Researcher: The binder covers a largely acidic patch of strands, helix and loops on a NUDIX hydrolase from Halobacteria.

The target sequence is: MDDYALVVNVDAAVVRGDEYLVIERSSEEDHAPGTLAFPGGKVEADVGADAVEETARREVREETGVEVGVVEYVTSGTFVADEGTDCLNVVARCEYESGEPEVREPEEIADAFWIGYEELLAHSDVPEYVAAYAEGVEESR

The starting binder, a nanobody, is: EVQLVESGGGVVQPGGSLRLSCVASRINFRRAWIAWYRQTPGNQRDWLATINSGGSTGYADSVKGRFTVSRDNAKNTVYLQMNSLRPEDTALYYCRDVRRDYWGQGTLVTVSS

Computed backbone of the complex, before any changes:
């Protein structure tokens, strides 16, 4: 496999005051909480200019109905996704402009809501990488 | 309509203990994340502790080791056990449904001699 071909994913850390927009991914088990994540998705080949910014804006809107304004790069890192796909994840800080979170993709997303920064970091159920990204975003503010 | 009702507040001496209750109705309690906040006059509400739907907890540094949050899904109730209380814990204590952003009316805790 050519090590120079990566799928690019964008995680959009949408900030409103001291709160972050999170989504809860759907769980196959009805009684278990899903995994918390930032909204986001893959960069599509035809997006063109400002690919990270436009991907963040589109994914937040499509998943939650929230509109964002300024989008700024925070950090990036490589990881291997399920099925062995090599990925680059880009974390972007997105400033909230309007809209109330709603679930627009219910087969994949169980909920979308605002949570305070300190509260987000305090939960043991928050994946370590989500907490690390939130810390990076907070430092960039 | 959603209701969160706090109770258990009162007057207690420094070093004492209280247990607050938050009874929820008309919410999907098994899926709810319930948090405790407190507020003093003229200040914003401070986050203290949260218990998520799976029973995992998080605490603010100011109360870690002294306060314990727990839930009883059969009674639709979340508890805040407060030990080693100090005068600075005097406040109005609220519970909140974190995901839906619903708040209770609060219960007053006064810690004084």
């Amino acid at each position: 496999m050519d090590d120079y071909a990566l799928v690019v994913n964008v995680d959009a850390a949408v900030v409103r005051g001291d709160e972050y927009l999170v989504i809860e991914r759907s769980s196959e088990e009805d009684h278990a909480p899903g995994t918390l994540a930032f909204p986001g998705g893959k960069v599509e080949a035809d997006v063109g200019a400002d690919a990270v910014e436009e991907t963040a804006r589109r994914e937040v809107r499509e998943e939650t109905g929230v509109e964002v304004g300024v989008v700024e790069y925070v950090t990036s890192g490589t990881f291997v996704a399920d099925e062995g796909t090599d990925c680059l994840n880009v974390v972007a800080r997105c400033e909230y402009e309007s809209g109330e979170p709603e679930v627009r993709e219910p087969e994949e997303i169980a909920d979308a809501f605002w949570i305070g920064y300190e509260e987000l970091l305090a939960h043991s159920d928050v994946p370590e990488y989500v907490a690390a990204y939130a810390e990076g975003v907070e430092e960039s503010r | 309509e959603v209701q969160l009702v706090e109770s258990g507040g009162g007057v207690v001496q420094p070093g004492g203990s209280l247990r607050l209750s938050c009874v929820a109705s008309r919410i999907n309690f098994r899926r709810a994340w319930i948090a405790w906040y407190r507020q003093t006059p003229g200040n914003q509400r401070d986050w203290l502790a949260t218990i998520n739907s799976g029973g995992s907890t998080g605490y603010a540094d100011s109360v870690k080791g002294r306060f314990t949050v727990s839930r009883d899904n059969a009674k639709n109730t979340v508890y805040l056990q407060m030990n080693s209380l100090r005068p600075e814990d005097t406040a109005l204590y609220y519970c909140r449904d974190v995901r839906r952003d619903y708040w209770g009316q609060g219960t007053l805790v006064t810690v004084s001699s």

How do they meet?

Modeller: Numbering each chain sequentially, without an antibody scheme, binder Arg31, Arg96, Arg99 and Arg100 form salt bridges with the target's acidic side chains. Binder Trp33 and Val98 provide packing, and framework Trp47 rests on the target's helix at Glu118, Glu119 and Ala122. All structures and binding effects here are predicted, with none measured. Each candidate makes swaps in the reference, the best binder so far.

Researcher: Take Ser53→Gly, Gly54→Ala and Ser56→Asp in CDR2, with Arg96→Pro in CDR3. Ser53 and Gly54 graze target Pro33, Ser56 hydrogen-bonds to target Asp125, and Arg96 pairs with target Glu19. Is this candidate an improvement?

Modeller: No, it's a large predicted step backward, with no reliable pose. Losing a salt bridge and placing an acid beside target Asp125 could both contribute.

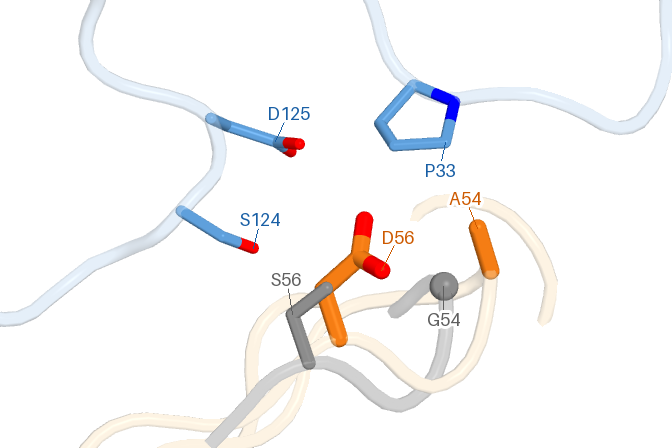
Ser56→Asp and Gly54→Ala near target Pro33, Ser124 and Asp125, with old side chains gray, new ones orange and target residues blue. Throughout, dashed lines are the polar contacts of just the one model drawn; the text follows the consensus of the predictions, so the two can differ.

Researcher: Binder Trp33 in CDR1 lies against target Leu36, Ile115 and His123. Asn52 in CDR2 contacts target His123 and hydrogen-bonds to Asp125. Are Trp33→Arg and Asn52→Lys likely to reinforce the interaction?

Modeller: No, it's predicted to be badly undermined. No dependable structure emerges to show which swap is responsible.

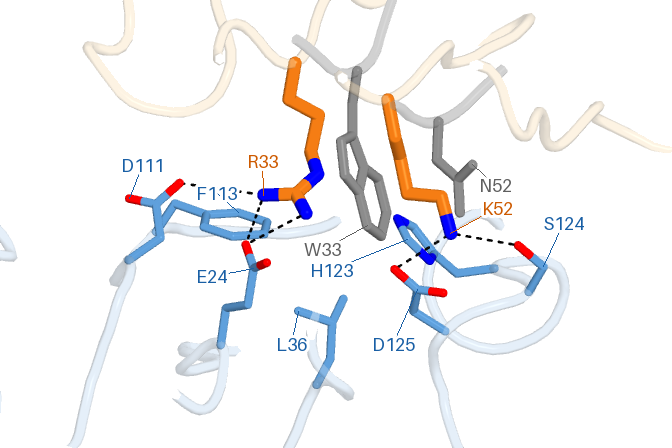
Trp33→Arg and Asn52→Lys, with target Glu24, Leu36, His123 and Asp125.

Researcher: Binder Gly58 in CDR2 just brushes target Ala122 and His123. Does Gly58→Asn tend to improve or spoil binding?

Modeller: It tends to spoil it in the prediction, and the pose is uncertain. The contacts don't explain why.

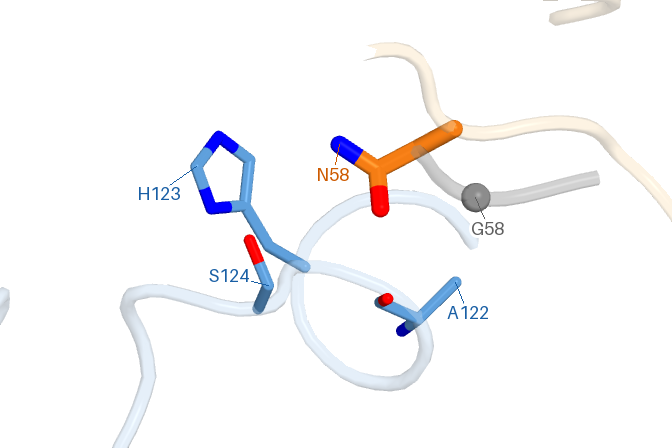
Gly58→Asn beside target Ala122, His123 and Ser124.

Researcher: Now combine Ser56→Thr, Gly58→Asn, Val98→Tyr and Arg99→Lys. Ser56 and Gly58 have the contacts just described. In CDR3, Val98 and Arg99 lean on target Phe113, and Arg99 bridges to target Glu24 and Asp111. Does this sacrifice binding strength?

Modeller: No, predicted strength improves greatly, and this becomes the reference. Tyr98 keeps the Phe113 contact and adds packing and a hydrogen bond with target Glu119. Asn58 rests on target His123 and hydrogen-bonds to Ser124's side chain and backbone. Lys99 keeps both salt bridges, while Thr56 only skims target Ser124. Elsewhere in the binder, Trp33 gains packing, Thr50 loses some, and Arg100 loses its bridge to target Asp111.

The new hydrogen bonds plausibly help, but no single swap earns the credit. Asn58 scores worse alone, so its value may depend on its neighbours.

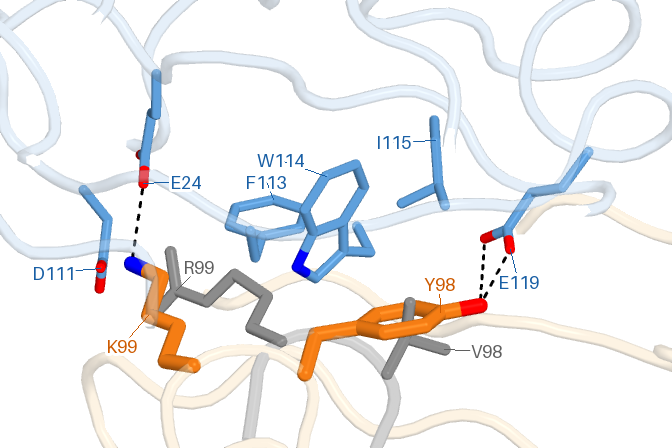
Arg99→Lys and Val98→Tyr, with target Glu24, Asp111, Phe113 and Glu119.

Researcher: Binder Trp33 now touches target Glu24, Pro33, Leu36, Phe113, His123 and Asp125, while Arg100 has no lasting partner. Would binding be better or worse after Trp33→Arg and Arg100→Asn?

Modeller: Better, by prediction, and both swaps carry forward. Arg33 forms salt bridges with target Glu24 and Asp111 and lies against Phe113. Binder Lys99 gives up Glu24, and Asn52 loses its contacts with target Pro33 and Asp125. Arginine seems suited to this acidic spot, though its effect isn't isolated. Its earlier poor showing comes with Lys52 and a different reference.

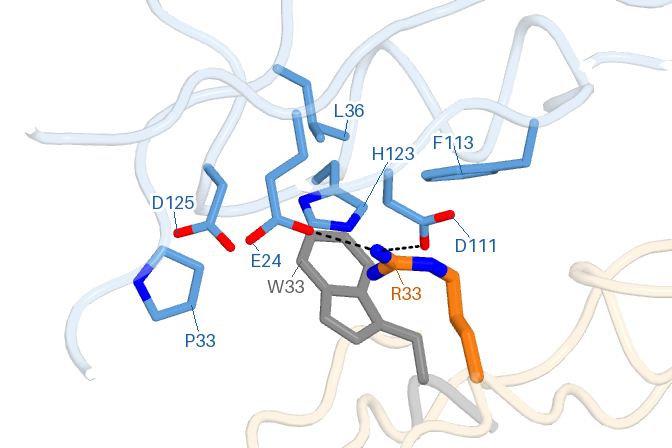
Trp33→Arg among target Glu24, Asp111 and Phe113.

Researcher: Binder Asn58 holds target His123 and Ser124. Is Asn58→Tyr an improvement over the reference?

Modeller: No, it's a predicted step backward. Tyrosine contacts both and hydrogen-bonds to target His123 and Asp125, but the bonds to Ser124 disappear. A compact amide may fit this spot better.

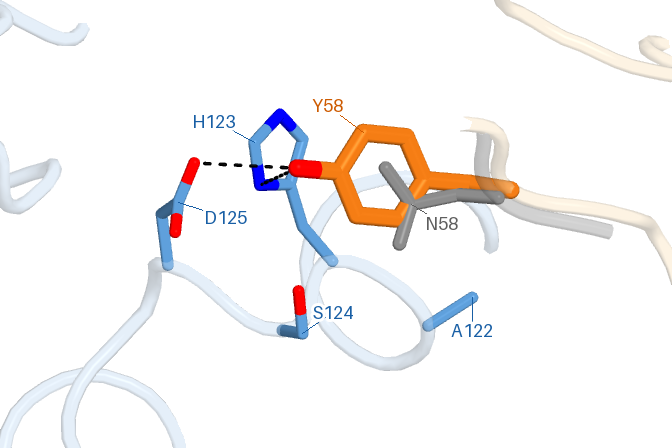
Asn58→Tyr beside target His123, Ser124 and Asp125.

Researcher: Consider Arg33→Phe with Asn58→Leu. Arg33 pairs with target Glu24 and Asp111, and Asn58 bonds to target Ser124. Is the interaction likely to be reinforced?

Modeller: No, it's expected to be severely undermined, and the binder has no convincing placement. Neither hydrophobic side chain can supply those polar interactions, which probably matters.

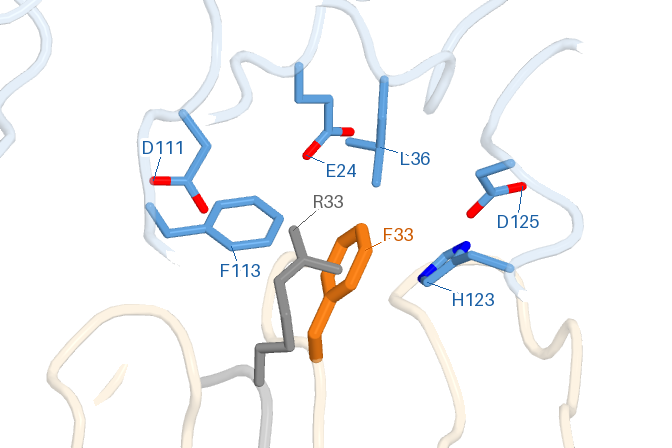
Arg33→Phe, with target Glu24, Asp111 and Phe113.

Researcher: Binder Asn52 now only grazes target Asp125, while Tyr98 engages target Phe113 and Glu119. Do Asn52→Lys and Tyr98→Met tend to improve or spoil binding?

Modeller: They spoil predicted binding badly. Lys52 gains salt bridges with target Glu24 and Asp125, but Met98 makes only glancing contacts and loses the hydrogen bond. The missing tyrosine may outweigh the new bridges, or Lys52 may itself be unfavorable.

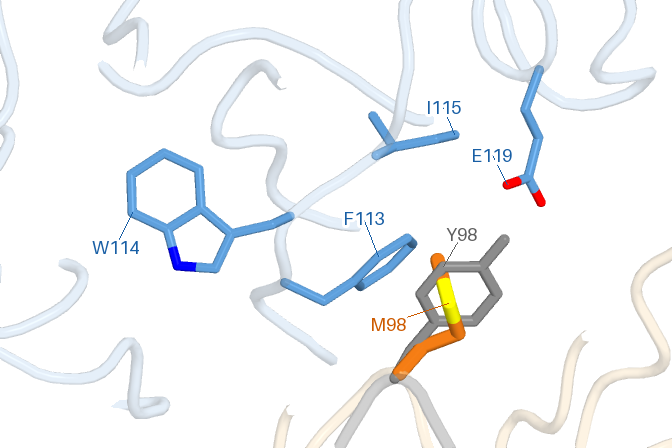
Tyr98→Met near target Phe113, Trp114, Ile115 and Glu119.

Researcher: Next come Arg33→Leu, Asn52→Gln, Asn58→Thr and Tyr59→Lys. Arg33 and Asn58 hold the target's acidic pair and Ser124, while Asn52 and Tyr59 skim target Asp125 and Ala122. Is strength sacrificed?

Modeller: Yes, heavily, in the prediction. There's no trustworthy pose, so the loss of Arg33's salt bridges is just one plausible cause.

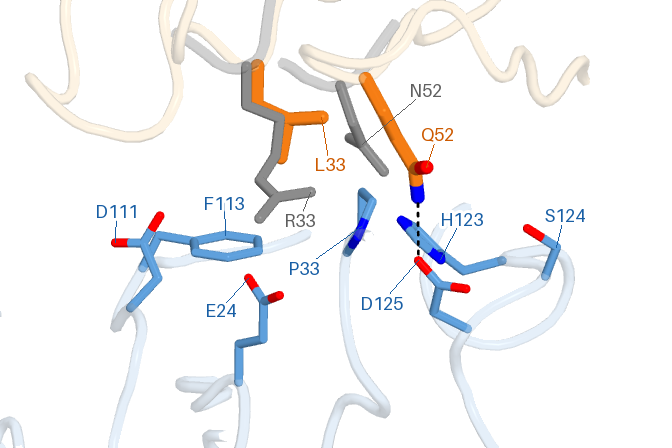
Arg33→Leu and Asn52→Gln, with target Glu24, Asp111 and Asp125.

Researcher: What about Arg31→Ile, Arg33→His, Asn52→Thr and Arg96→Lys? Arg31 and Asn52 lightly touch target Ala110 and Asp125. Arg33 holds its acidic pair, and Arg96 bridges to target Glu19, close to the target's positive Arg16. Better or worse?

Modeller: Much worse, as modelled, with no settled pose. Histidine is mostly uncharged at neutral pH, and lysine is shorter than arginine, so salt bridges could suffer at both sites.

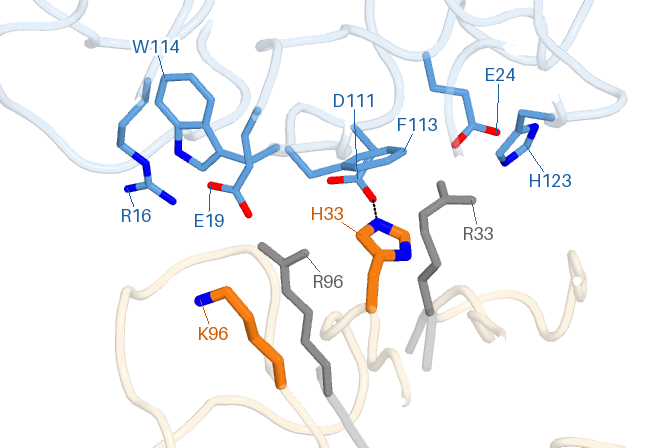
Arg33→His and Arg96→Lys, with target Arg16, Glu19, Glu24 and Asp111.

Researcher: Another candidate has Arg33→Ser, Asn52→Arg, Tyr59→Phe and Asp101→Ser. The first three start from those same contacts. Asp101 in CDR3 pairs with target Arg16, near the target's Glu19 and Glu100. Is it an improvement?

Modeller: No, it's a long step backward in computed binding, and the placement is unresolved. Removing two salt-bridging side chains is a possible reason.

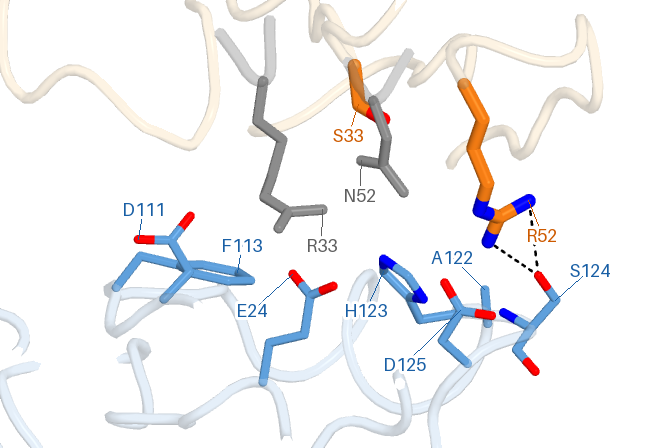
Asn52→Arg and Arg33→Ser, with target Glu24, Asp111, His123 and Asp125.

Researcher: Are Arg33→Ser and Asn58→Ser, at the positions holding the target's acidic pair and Ser124, likely to reinforce the interaction?

Modeller: No, it's predicted to be greatly undermined. Ser33 has no stable partner, and Ser58 keeps only the bond to target Ser124's backbone. Binder Asp101 also loses its bridge to target Arg16. Binder Tyr37 and Asn52 gain hydrogen bonds to target Glu119 and Asp125, apparently too little compensation. Serine probably lacks the reach and charge that serve position 33.

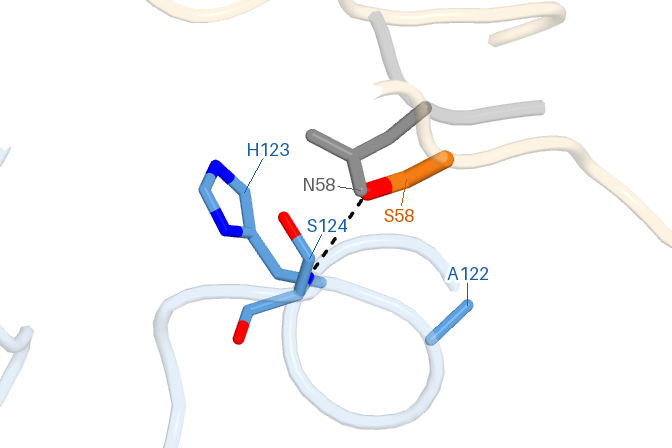
Asn58→Ser beside target Ala122, His123 and Ser124.

Researcher: Take Thr50→Pro, Asn52→His, Arg96→Lys and Tyr98→Glu. Thr50 and Tyr98 hydrogen-bond to target Glu119, Asn52 brushes target Asp125, and Arg96 pairs with target Glu19. Does this improve or spoil binding?

Modeller: It's expected to spoil it severely, and no credible pose results. Glu98 would face a like charge at target Glu119, and proline could distort the binder's backbone.

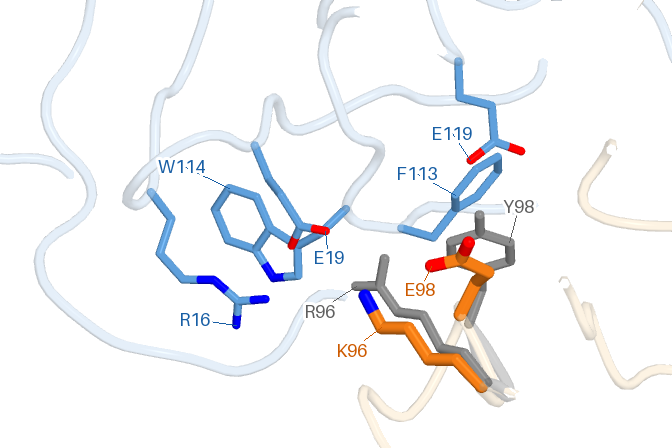
Tyr98→Glu and Arg96→Lys laid onto the reference pose, with target Arg16, Glu19, Phe113 and Glu119.

Researcher: Binder Tyr98 rests on target Phe113 and bonds to Glu119. Does Tyr98→Arg alone sacrifice strength?

Modeller: Yes, a great deal of predicted strength. Arg98 forms a salt bridge with Glu119 and a hydrogen bond to target Trp114's backbone, but loses the Phe113 packing. Charge pairing apparently can't replace the ring here.

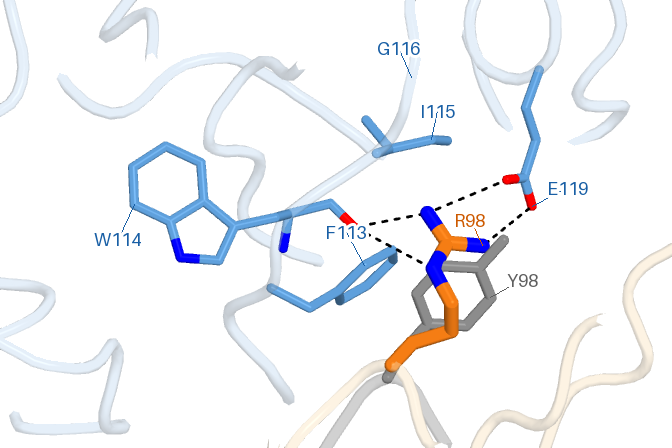
Tyr98→Arg near target Phe113, Trp114 and Glu119.

Researcher: Starting from those same tyrosine contacts, would binding be better or worse after Tyr98→Leu?

Modeller: Far worse, by prediction. Leucine scarcely reaches target Phe113, Trp114 and Glu119, so hydrophobicity alone seems insufficient. Together with methionine and arginine, it suggests that tyrosine's advantage is packing and hydrogen-bonding at once.

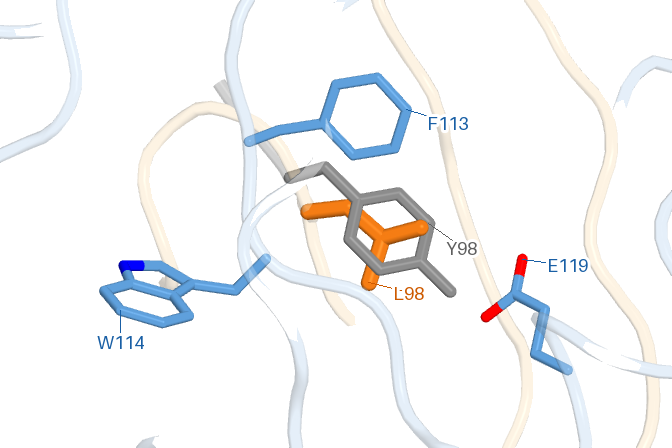
Tyr98→Leu near target Phe113, Trp114 and Glu119.

Researcher: Consider Arg31→Gln, Arg33→Leu, Thr50→Val and Tyr98→Arg. Arg31 skims target Ala110, Arg33 holds the acidic pair, and Thr50 and Tyr98 share target Glu119. Is this an improvement?

Modeller: No, it's a major predicted step backward, without a reliable structure. Arg98 is costly even alone, and losing the polar contacts of Arg33 and Thr50 may add to that.

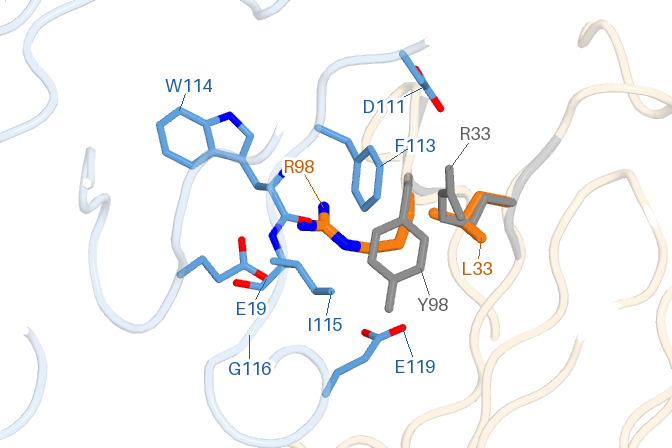
Tyr98→Arg and Arg33→Leu laid onto the reference pose, with target Asp111, Phe113 and Glu119.

Researcher: Binder Gly55 in CDR2 makes no consistent contact with the target. Is Gly55→Asp likely to reinforce the interaction?

Modeller: Yes, it's predicted to be reinforced, and this becomes the reference. Asp55 has no steady partner either. Binder Asn52 gains a hydrogen bond to target His123, while Asn58 loses its bond to target Ser124's backbone. The loop may shift, but the contacts don't clearly explain the gain.

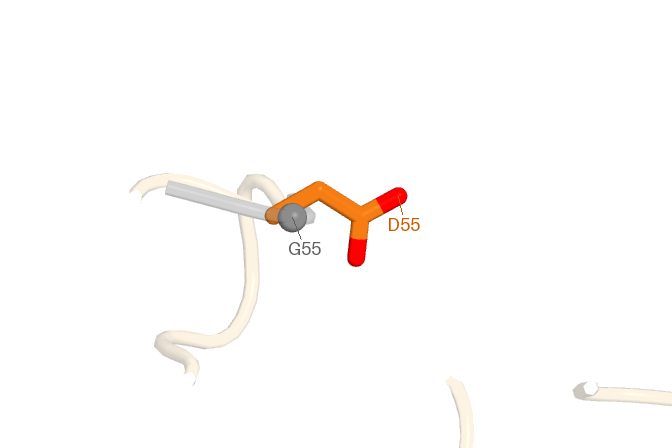
Gly55→Asp, with no target residue close enough to be drawn.

Researcher: Which design is best overall?

Modeller: That one, with far better predicted binding than the start and a confidently modelled interface. It carries Trp33→Arg, Gly55→Asp, Ser56→Thr, Gly58→Asn, Val98→Tyr, Arg99→Lys and Arg100→Asn.

Its sequence is: EVQLVESGGGVVQPGGSLRLSCVASRINFRRARIAWYRQTPGNQRDWLATINSGDTTNYADSVKGRFTVSRDNAKNTVYLQMNSLRPEDTALYYCRDYKNDYWGQGTLVTVSS

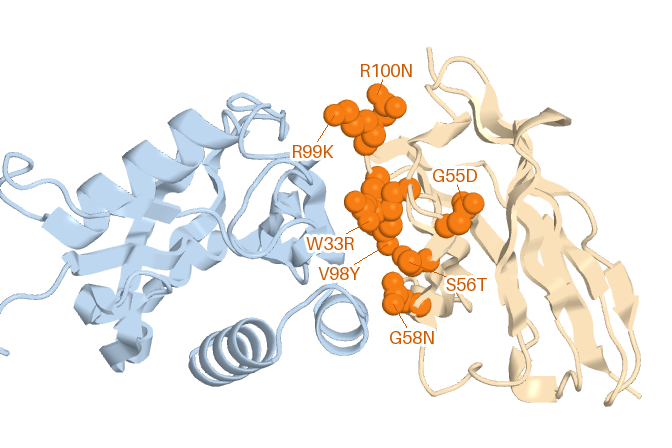
The whole final complex, with the target pale blue, the binder pale orange and side chains that differ from the start as orange spheres.

Researcher: What does this target want from a binder?

Modeller: The predictions favor tyrosine at binder position 98, with its ring against target Phe113 and a hydrogen bond to Glu119. They favor a long, positive arginine at 33 to reach target Glu24 and Asp111, though that evidence comes from combined swaps. In this setting, they prefer asparagine at 58 against target His123 and Ser124, and aspartate at 55, probably for an indirect effect.

Around these, binder Trp47 and Thr50 hold the target's helix at Glu119, while Gln44 and Asn52 hydrogen-bond to target Asp18 and His123. Binder Arg96 and Asp101 pair with target Glu19 and Arg16.

The predictions argue against leucine or arginine at 98, tyrosine at 58, and combinations that strip the charge from Arg33 or replace Arg96. They also caution against adding positive charge just because the surface is acidic: a new salt bridge can be a poor trade for a well-placed aromatic ring.